Mutations in an antibody Fv against the mite allergen Gly d 2.01

The target was the group 2 allergen Gly d 2.01 of the mite Glycyphagus domesticus: GKMNFTDCGHNEIKELSVSNCTGNYCVIHRGKPLTLDAKFDANQDTASVGLVLTAIIDGDIAIDIPGLETNACKLMKCPIRKGEHQELIYNIGEIPDATPEIKAKVKAQLIGEHGVLACGWVDGEVQE

The starting Fv, with its heavy chain (HC) and light chain (LC) each numbered sequentially, was: VH: QVQLVQSGAEVKKPGASVKVSCKASGYTFTRHYIHWVRQAPGQGLEWMGWIFARLGLTNYAQKVQGRVTMTADTSTSTAYMDLRSLRSDDTAVYYCARKGTSGSLDVWGQGTTVTVSS VL: DIVMTQTPLSLSVTPGQPASISCKSSQSLQYSDDKTLLYWYLQKPGQPPQLLIYEASNRASGVPDRFSGSGSGTDFTLKISRVEAEDVGIYYCMQMILMPATFGQGTKVEIK

The two are predicted to dock like this:
Amino acid sequence: GKMNFTDCGHNEIKELSVSNCTGNYCVIHRGKPLTLDAKFDANQDTASVGLVLTAIIDGDIAIDIPGLETNACKLMKCPIRKGEHQELIYNIGEIPDATPEIKAKVKAQLIGEHGVLACGWVDGEVQE
Amino acid sequence: QVQLVQSGAEVKKPGASVKVSCKASGYTFTRHYIHWVRQAPGQGLEWMGWIFARLGLTNYAQKVQGRVTMTADTSTSTAYMDLRSLRSDDTAVYYCARKGTSGSLDVWGQGTTVTVSS
Amino acid sequence: DIVMTQTPLSLSVTPGQPASISCKSSQSLQYSDDKTLLYWYLQKPGQPPQLLIYEASNRASGVPDRFSGSGSGTDFTLKISRVEAEDVGIYYCMQMILMPATFGQGTKVEIK
């Protein structure tokens, strides 16, 4: 559902939804499907878009989340034009069973040829 | 001070395995990634992967995926890189490096030479 | 994978003269408004790499001020204002914005 995310860009993200989550805090269950849906207005012309997902734990330890797609053009339409309304949909699938139960701020960034295209984060945790 | 000390040189035959150790001191081991980077003779630097010991998380370069296992022992502050099914093109100096708070590889081990020859 | 391209690959410099090394990335390394995840390393003969410049333009602790990094987006430069004998070695740029981390091919700096 729709998330009350925190902007870390320049308000490019207009709506962020995470499956089976809503509001300010996302509880993700291992073995359940996870889908990220971000709607944003493009701030640049770019043919390439990178996706960076970062977990921040203990308030200051930044963890690159492994095993994820980093080419966002597989998850949205590319190329993009400045001013266009865009949507990225990432069907992440199930969180691995080996993933520890952990609380984190999860930050998602889209990176274009000319810099950060969008940035947002939510608080959450992984449970059984 | 902050230091990474690696195990000694190894000579192996093709098809064998090698396990390189990297002992950390002078900082909180569980708060930093350890990256592994190798350098073939006369060649540049090639990233192999990283481990974050606190959570047991790893990320491996595609070229070595399936042949490498990175582990850590938090009680001894030691990271390990195990490379299996060795080929002659695995001959290289293998470095461990700590990821600093700026995202840099700010402290490097002295390197471990692995020679794979028939 | 982000391709990092260094030029020149080899540089022979008269002592006391400046040197300049270019690094170009196949896509932006801009992580945030004030962070670009581009790093410079020096590998002196027989030694492991050592950090020179972090986040494109910041000198690491103990690095002389004759080394400076600049650039943004995809185009980066390392400058040595006056090359000294101790600066001999191979210089690498590296990106850390997307995995796998990737290095430039290296630039060998020698004294004439």

All structures and binding outcomes described here were predicted by computation, and none was measured.

The first mutant changed S to G at HC position 102, a CDR-H3 residue with no stable target contact. Predicted affinity was essentially unchanged, so the starting design remained the reference. The glycine made no contact either, suggesting that this side chain mattered little.

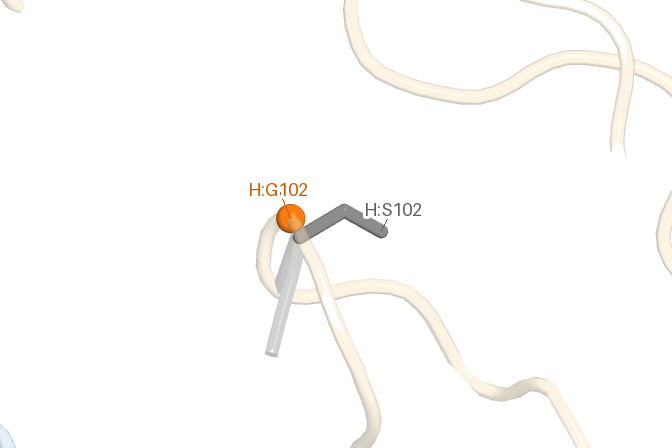
S to G at HC position 102, with the old side chain gray and the new one orange; target residues, blue in close-ups, are too distant to appear here. In every panel, a dashed line is a polar contact in that particular model; some don't hold up in repeat predictions, and the text doesn't count them.

The second mutant combined W to N at HC position 50, K to N at HC position 99 and Y to Q at LC position 31. HC W50 had rested against target P66, HC K99 had no steady partner, and LC Y31 had hydrogen-bonded to target K107 and Q109. The mutant was level with the reference by the score and was not kept. Neither asparagine engaged the target, but LC Q31 bonded to Q109 and LC S32 took over the bond to K107, perhaps offsetting the losses.

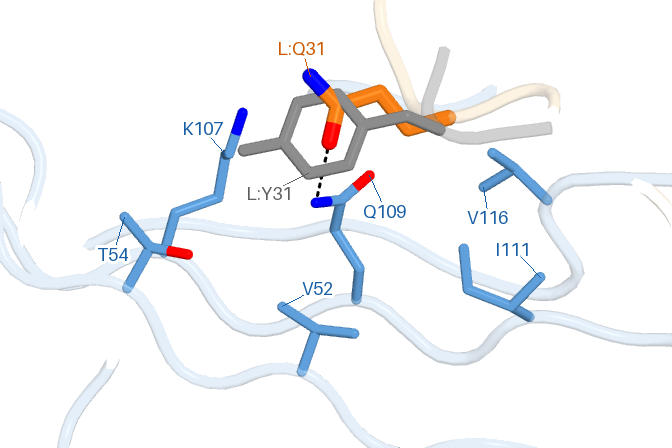
Y to Q at LC position 31, with target T54, K107 and Q109.

Next came R to T at HC position 31, Y to W at HC position 33 and F to L at HC position 52. The arginine had formed a salt bridge with target D60, the tyrosine had bonded to the backbone of target D64, and together the three residues had covered target I61 and I63. Predicted affinity decreased sharply, and the mutations were dropped. No reliable pose emerged, so no individual mutation could be blamed, although disturbing one hydrophobic patch from several sides was a plausible cause.

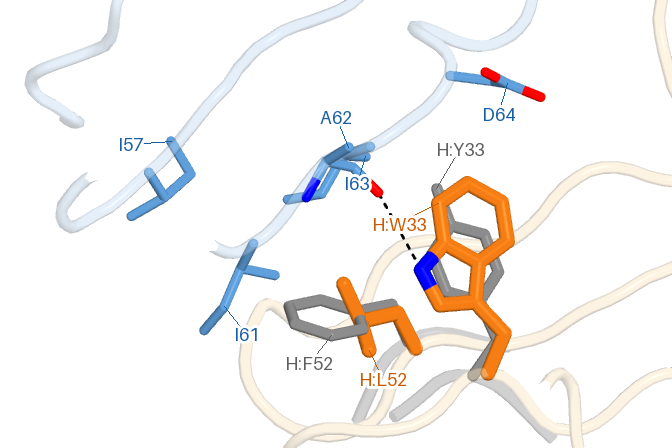
Y to W at HC position 33 and F to L at HC position 52, with target I57, I61, I63 and D64.

The fourth mutant carried Y to H at HC position 33, L to V at LC position 29 and S to D at LC position 32. The tyrosine had contacted target I63 and D64, the leucine had no steady contact, and the serine had grazed target V116. This design was predicted to bind more tightly and became the reference. HC H33 stayed against I63 without the backbone bond to D64, while LC D32 formed a salt bridge with target K107, which lost its bond to LC Y31. Either the smaller ring or the new charge pair could have helped.

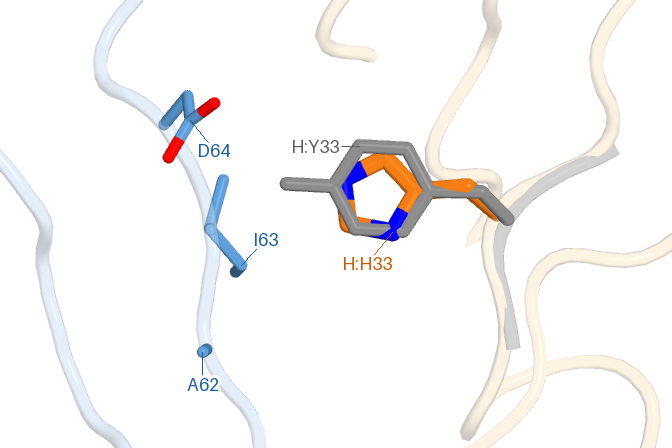
Y to H at HC position 33, with target A62, I63 and D64.

In CDR-L1, Y to F at LC position 31 was then paired with D to S at LC position 32. The tyrosine had hydrogen-bonded to target T54 and Q109, and the aspartate had paired with target K107. Predicted binding hardly moved, and the reference stood. LC F31 kept the packing and backbone bond to Q109, while LC Q27 and S28 found hydrogen bonds to target S48 and G115. The hydroxyl and the salt bridge therefore seemed dispensable, at least when the loop could make other contacts.

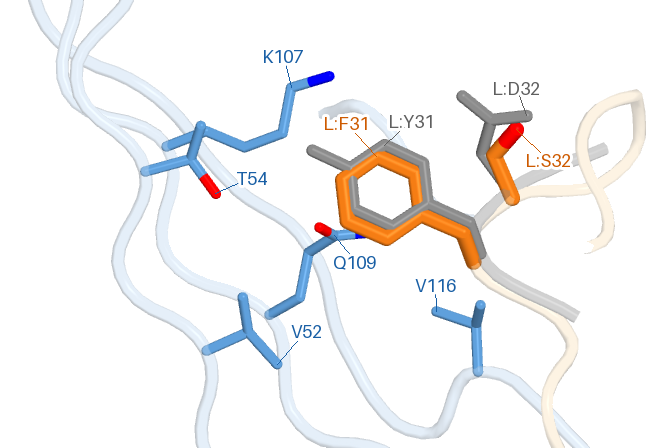
Y to F at LC position 31 and D to S at LC position 32, with target T54, K107, Q109 and V116.

The sixth mutant introduced L to R at HC position 57 and T to E at HC position 58, in CDR-H2. The leucine had lain against target P66, which the threonine only brushed. The pair was predicted to weaken binding and was discarded. Both new residues met P66 much as before, but HC F52 lost target I57 and HC L55 lost target P100. Charges may have been poorly accommodated beside this nonpolar surface.

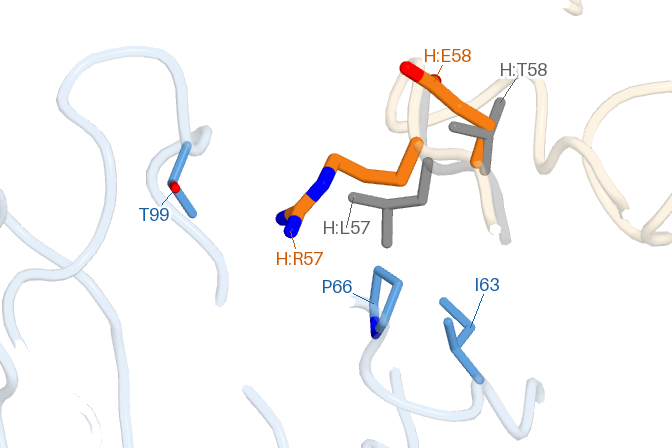
L to R at HC position 57 and T to E at HC position 58, with target I63, P66 and T99.

The same loop next received F to M at HC position 52, T to M at HC position 58 and N to L at HC position 59. The phenylalanine had spanned target I57, I61 and I63, while the other two lay by target P66. The mutant was inferior by the score, so the reference held. HC M52 reached only I63, whereas contacts at HC positions 58 and 59 were unchanged. Loss of the broad aromatic face was the likeliest explanation, though it was not tested alone.

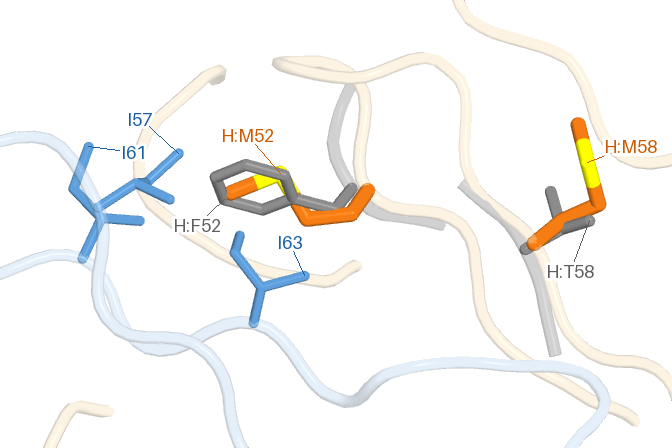
F to M at HC position 52 and T to M at HC position 58, with target I57, I61 and I63.

The eighth mutant brought together N to V at HC position 59, K to L at HC position 99 and L to A at LC position 98. The asparagine had touched target P66, the lysine had skimmed target A62, and the leucine had sat against target G50. This design was predicted to bind far worse and was set aside. It could not be placed on the target with confidence, leaving no contacts to explain the result.

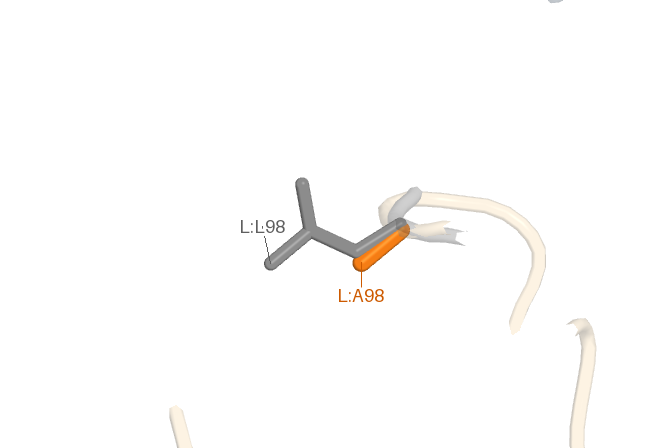
L to A at LC position 98, with the old binder superimposed on the new pose and no target residue near enough to draw.

A single mutation followed, L to M at HC position 57, where the leucine had contacted target P66. Predicted affinity stayed about the same, and leucine was retained. The methionine reached target I63 and P100 as well as P66, but HC L55 lost P100. The flexible side chain apparently redistributed the packing without improving it.

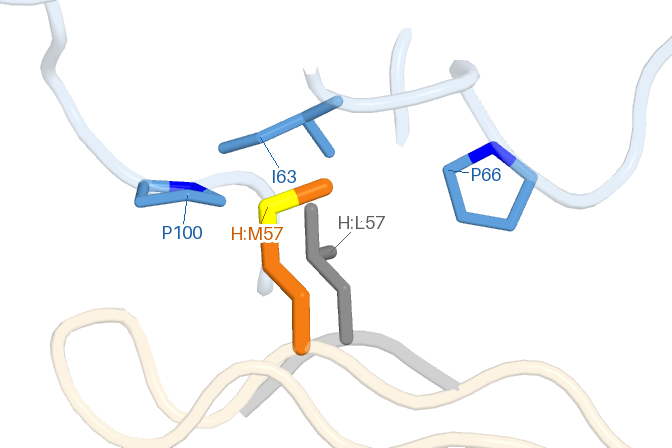
L to M at HC position 57, with target I63, P66 and P100.

The tenth mutant joined Y to F at LC position 31 with D to K at LC position 33. The tyrosine had engaged target T54, K107 and Q109, and the aspartate had hydrogen-bonded to target H10. The design was predicted to bind more weakly and was not adopted. LC F31 kept only its packing on Q109, and LC K33 scarcely reached H10. Since the phenylalanine had been tolerated in another combination, suspicion fell on the charge reversal.

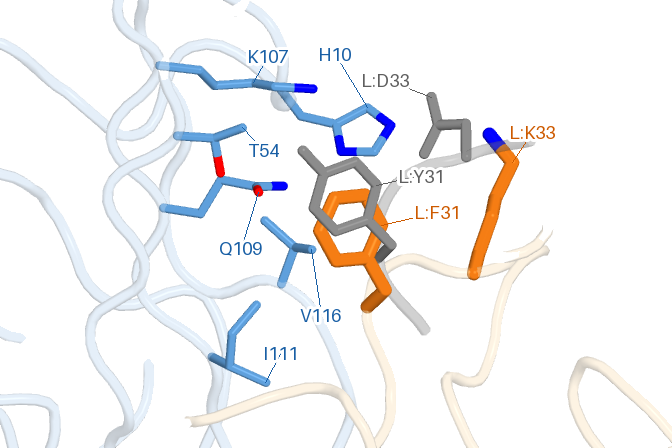
Y to F at LC position 31 and D to K at LC position 33, with target H10, T54, K107 and Q109.

S to G at HC position 102 was then tried on the current reference, where the serine still lacked a target partner. It made no appreciable difference by the score and was not carried forward. The glycine again stayed clear of the target, and the contact shifts elsewhere seemed to cancel out.

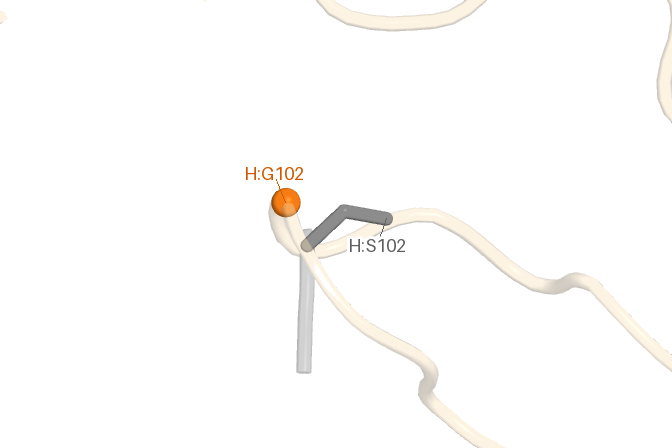
S to G at HC position 102, with no target residue close enough to show.

The twelfth mutant had S to A at HC position 104 and V to L at LC position 29, the latter restoring the starting residue. Neither old side chain had touched the target consistently. Predicted affinity increased slightly, making this the reference. The new residues made no steady contact either, so the interface did not explain the gain; an effect on loop conformation was possible.

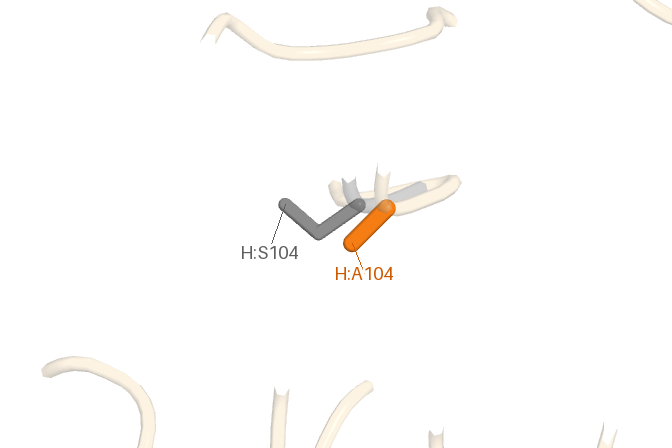
S to A at HC position 104, with no target residue within drawing range.

W to Y at HC position 50 came next, together with L to E at LC position 98. The tryptophan had leaned on target P66, and the leucine on target G50 and V52. The mutant was predicted to bind worse, and both mutations were dropped. HC Y50 hydrogen-bonded to target D64 and LC E98 to target T70, but the old packing disappeared, as did the bond from LC D33 to target H10. The new polar contacts probably could not repay the lost hydrophobic burial.

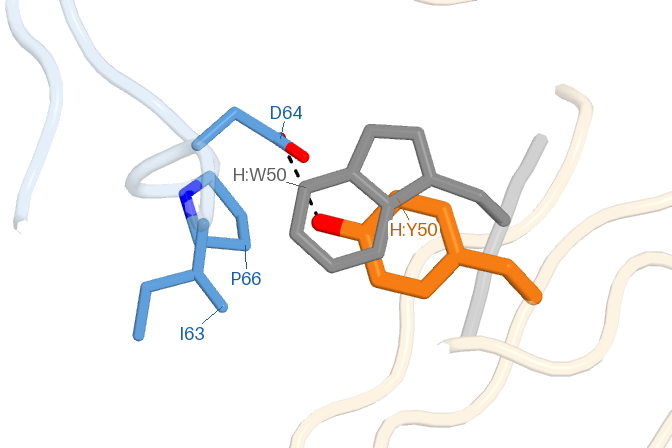
W to Y at HC position 50, with target I63, D64 and P66.

The fourteenth mutant changed only D to E at LC position 33, the hydrogen-bond partner of target H10. Predicted affinity decreased, and the aspartate stayed. The glutamate still bonded to H10 and even packed against it, so lost contact was not the cause. Its extra methylene may have imposed strain or a greater cost of ordering the side chain.

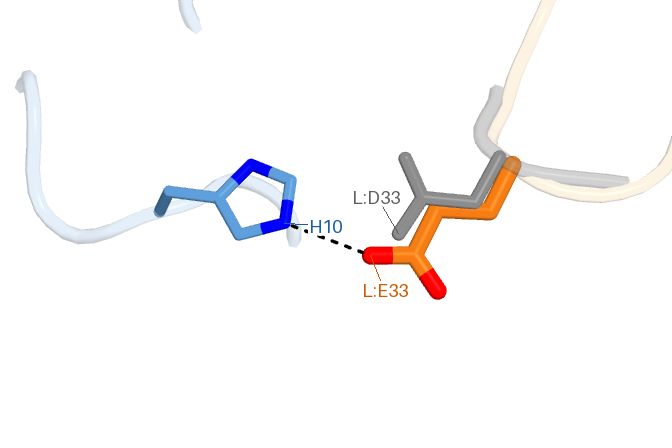
D to E at LC position 33, with target H10.

In CDR-L3, I to Q at LC position 97 replaced a residue that had rested on target I111. The mutant was predicted to bind about as well as the reference, which was kept. The glutamine also lay against I111, suggesting that its methylenes could stand in for a branched hydrophobic group.

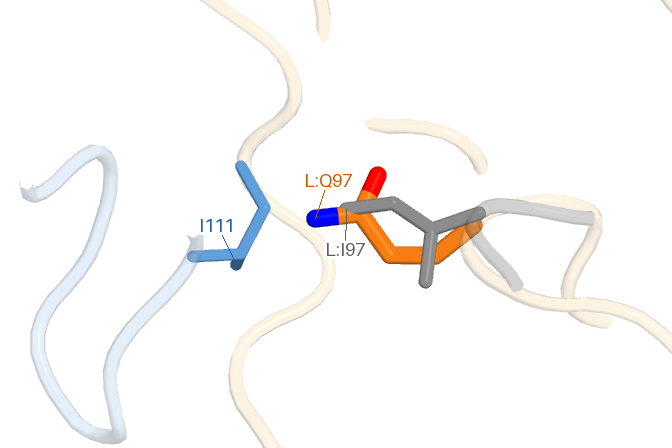
I to Q at LC position 97, with target I111.

Another mutant changed H to E at HC position 33, where the histidine had contacted target I63. It was slightly superior by the score and became the reference. The glutamate maintained that contact and HC W50 now also reached I63, although HC F52 lost target I57. Removing the ring may have given the tryptophan room, outweighing the placement of an acid near target D64.

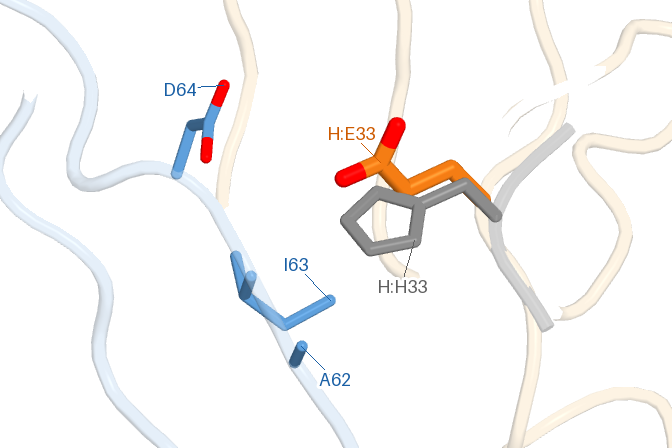
H to E at HC position 33, with target A62, I63 and D64.

E to Q at HC position 33 followed, exchanging the acid that lay against target I63 for its amide. This was predicted to strengthen binding slightly, and the mutation was kept. HC Q33 stayed on I63 and hydrogen-bonded to target D64, while HC W50 gained both packing and a hydrogen bond with D64. The likely reason was that glutamine preserved the shape while replacing a repelling charge with a hydrogen-bond donor.

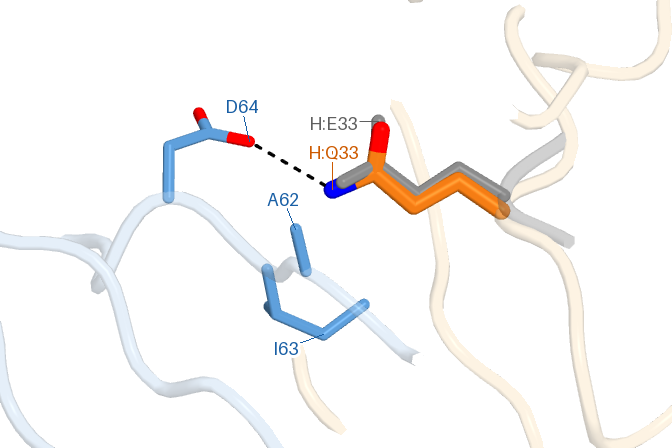
E to Q at HC position 33, with target A62, I63 and D64.

That mutant was the best design overall and was predicted to bind far better than the start. Its net mutations were Y to Q at HC position 33, S to A at HC position 104 and S to D at LC position 32, giving: VH: QVQLVQSGAEVKKPGASVKVSCKASGYTFTRHQIHWVRQAPGQGLEWMGWIFARLGLTNYAQKVQGRVTMTADTSTSTAYMDLRSLRSDDTAVYYCARKGTSGALDVWGQGTTVTVSS VL: DIVMTQTPLSLSVTPGQPASISCKSSQSLQYDDDKTLLYWYLQKPGQPPQLLIYEASNRASGVPDRFSGSGSGTDFTLKISRVEAEDVGIYYCMQMILMPATFGQGTKVEIK

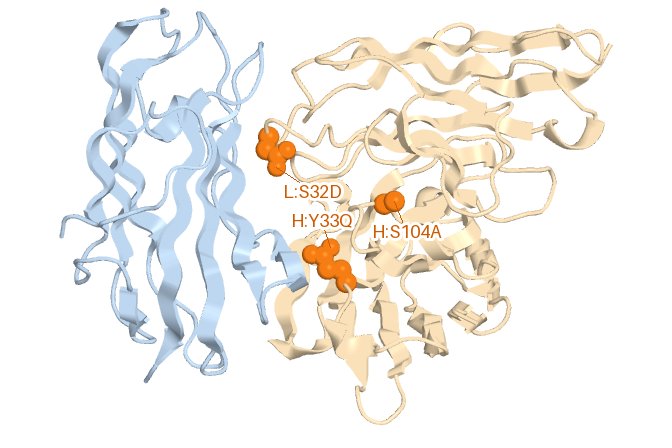
The final complex, with the target pale blue, the binder pale orange and the side chains that differ from the start as orange spheres.

Taken together, the predictions favored hydrophobic cover for target I61, I63 and P66, with polar partners for the nearby acids. The aromatic HC W50 and F52 supplied much of that cover, helped by HC L57 and N59 on P66 and HC L55 on target P100 and I102. HC R54, R31 and K99 formed salt bridges with target D58, D60 and D64, respectively. The clearest preference was at HC position 33, for a slender, neutral side chain able both to lie on I63 and to donate a hydrogen bond to D64.

On the light chain, the predictions favored a short acid at LC position 33 facing target H10, a residue at LC position 31 that packed against target Q109, and probably leucine at LC position 98 by target V52. LC position 97 accepted glutamine, and the salt bridge from LC D32 did not appear essential. The predictions argued against lengthening LC D33 and, less certainly because the mutations came in groups, against reversing its charge, replacing the ring of HC F52, charging HC positions 57 and 58, or making LC L98 small or acidic.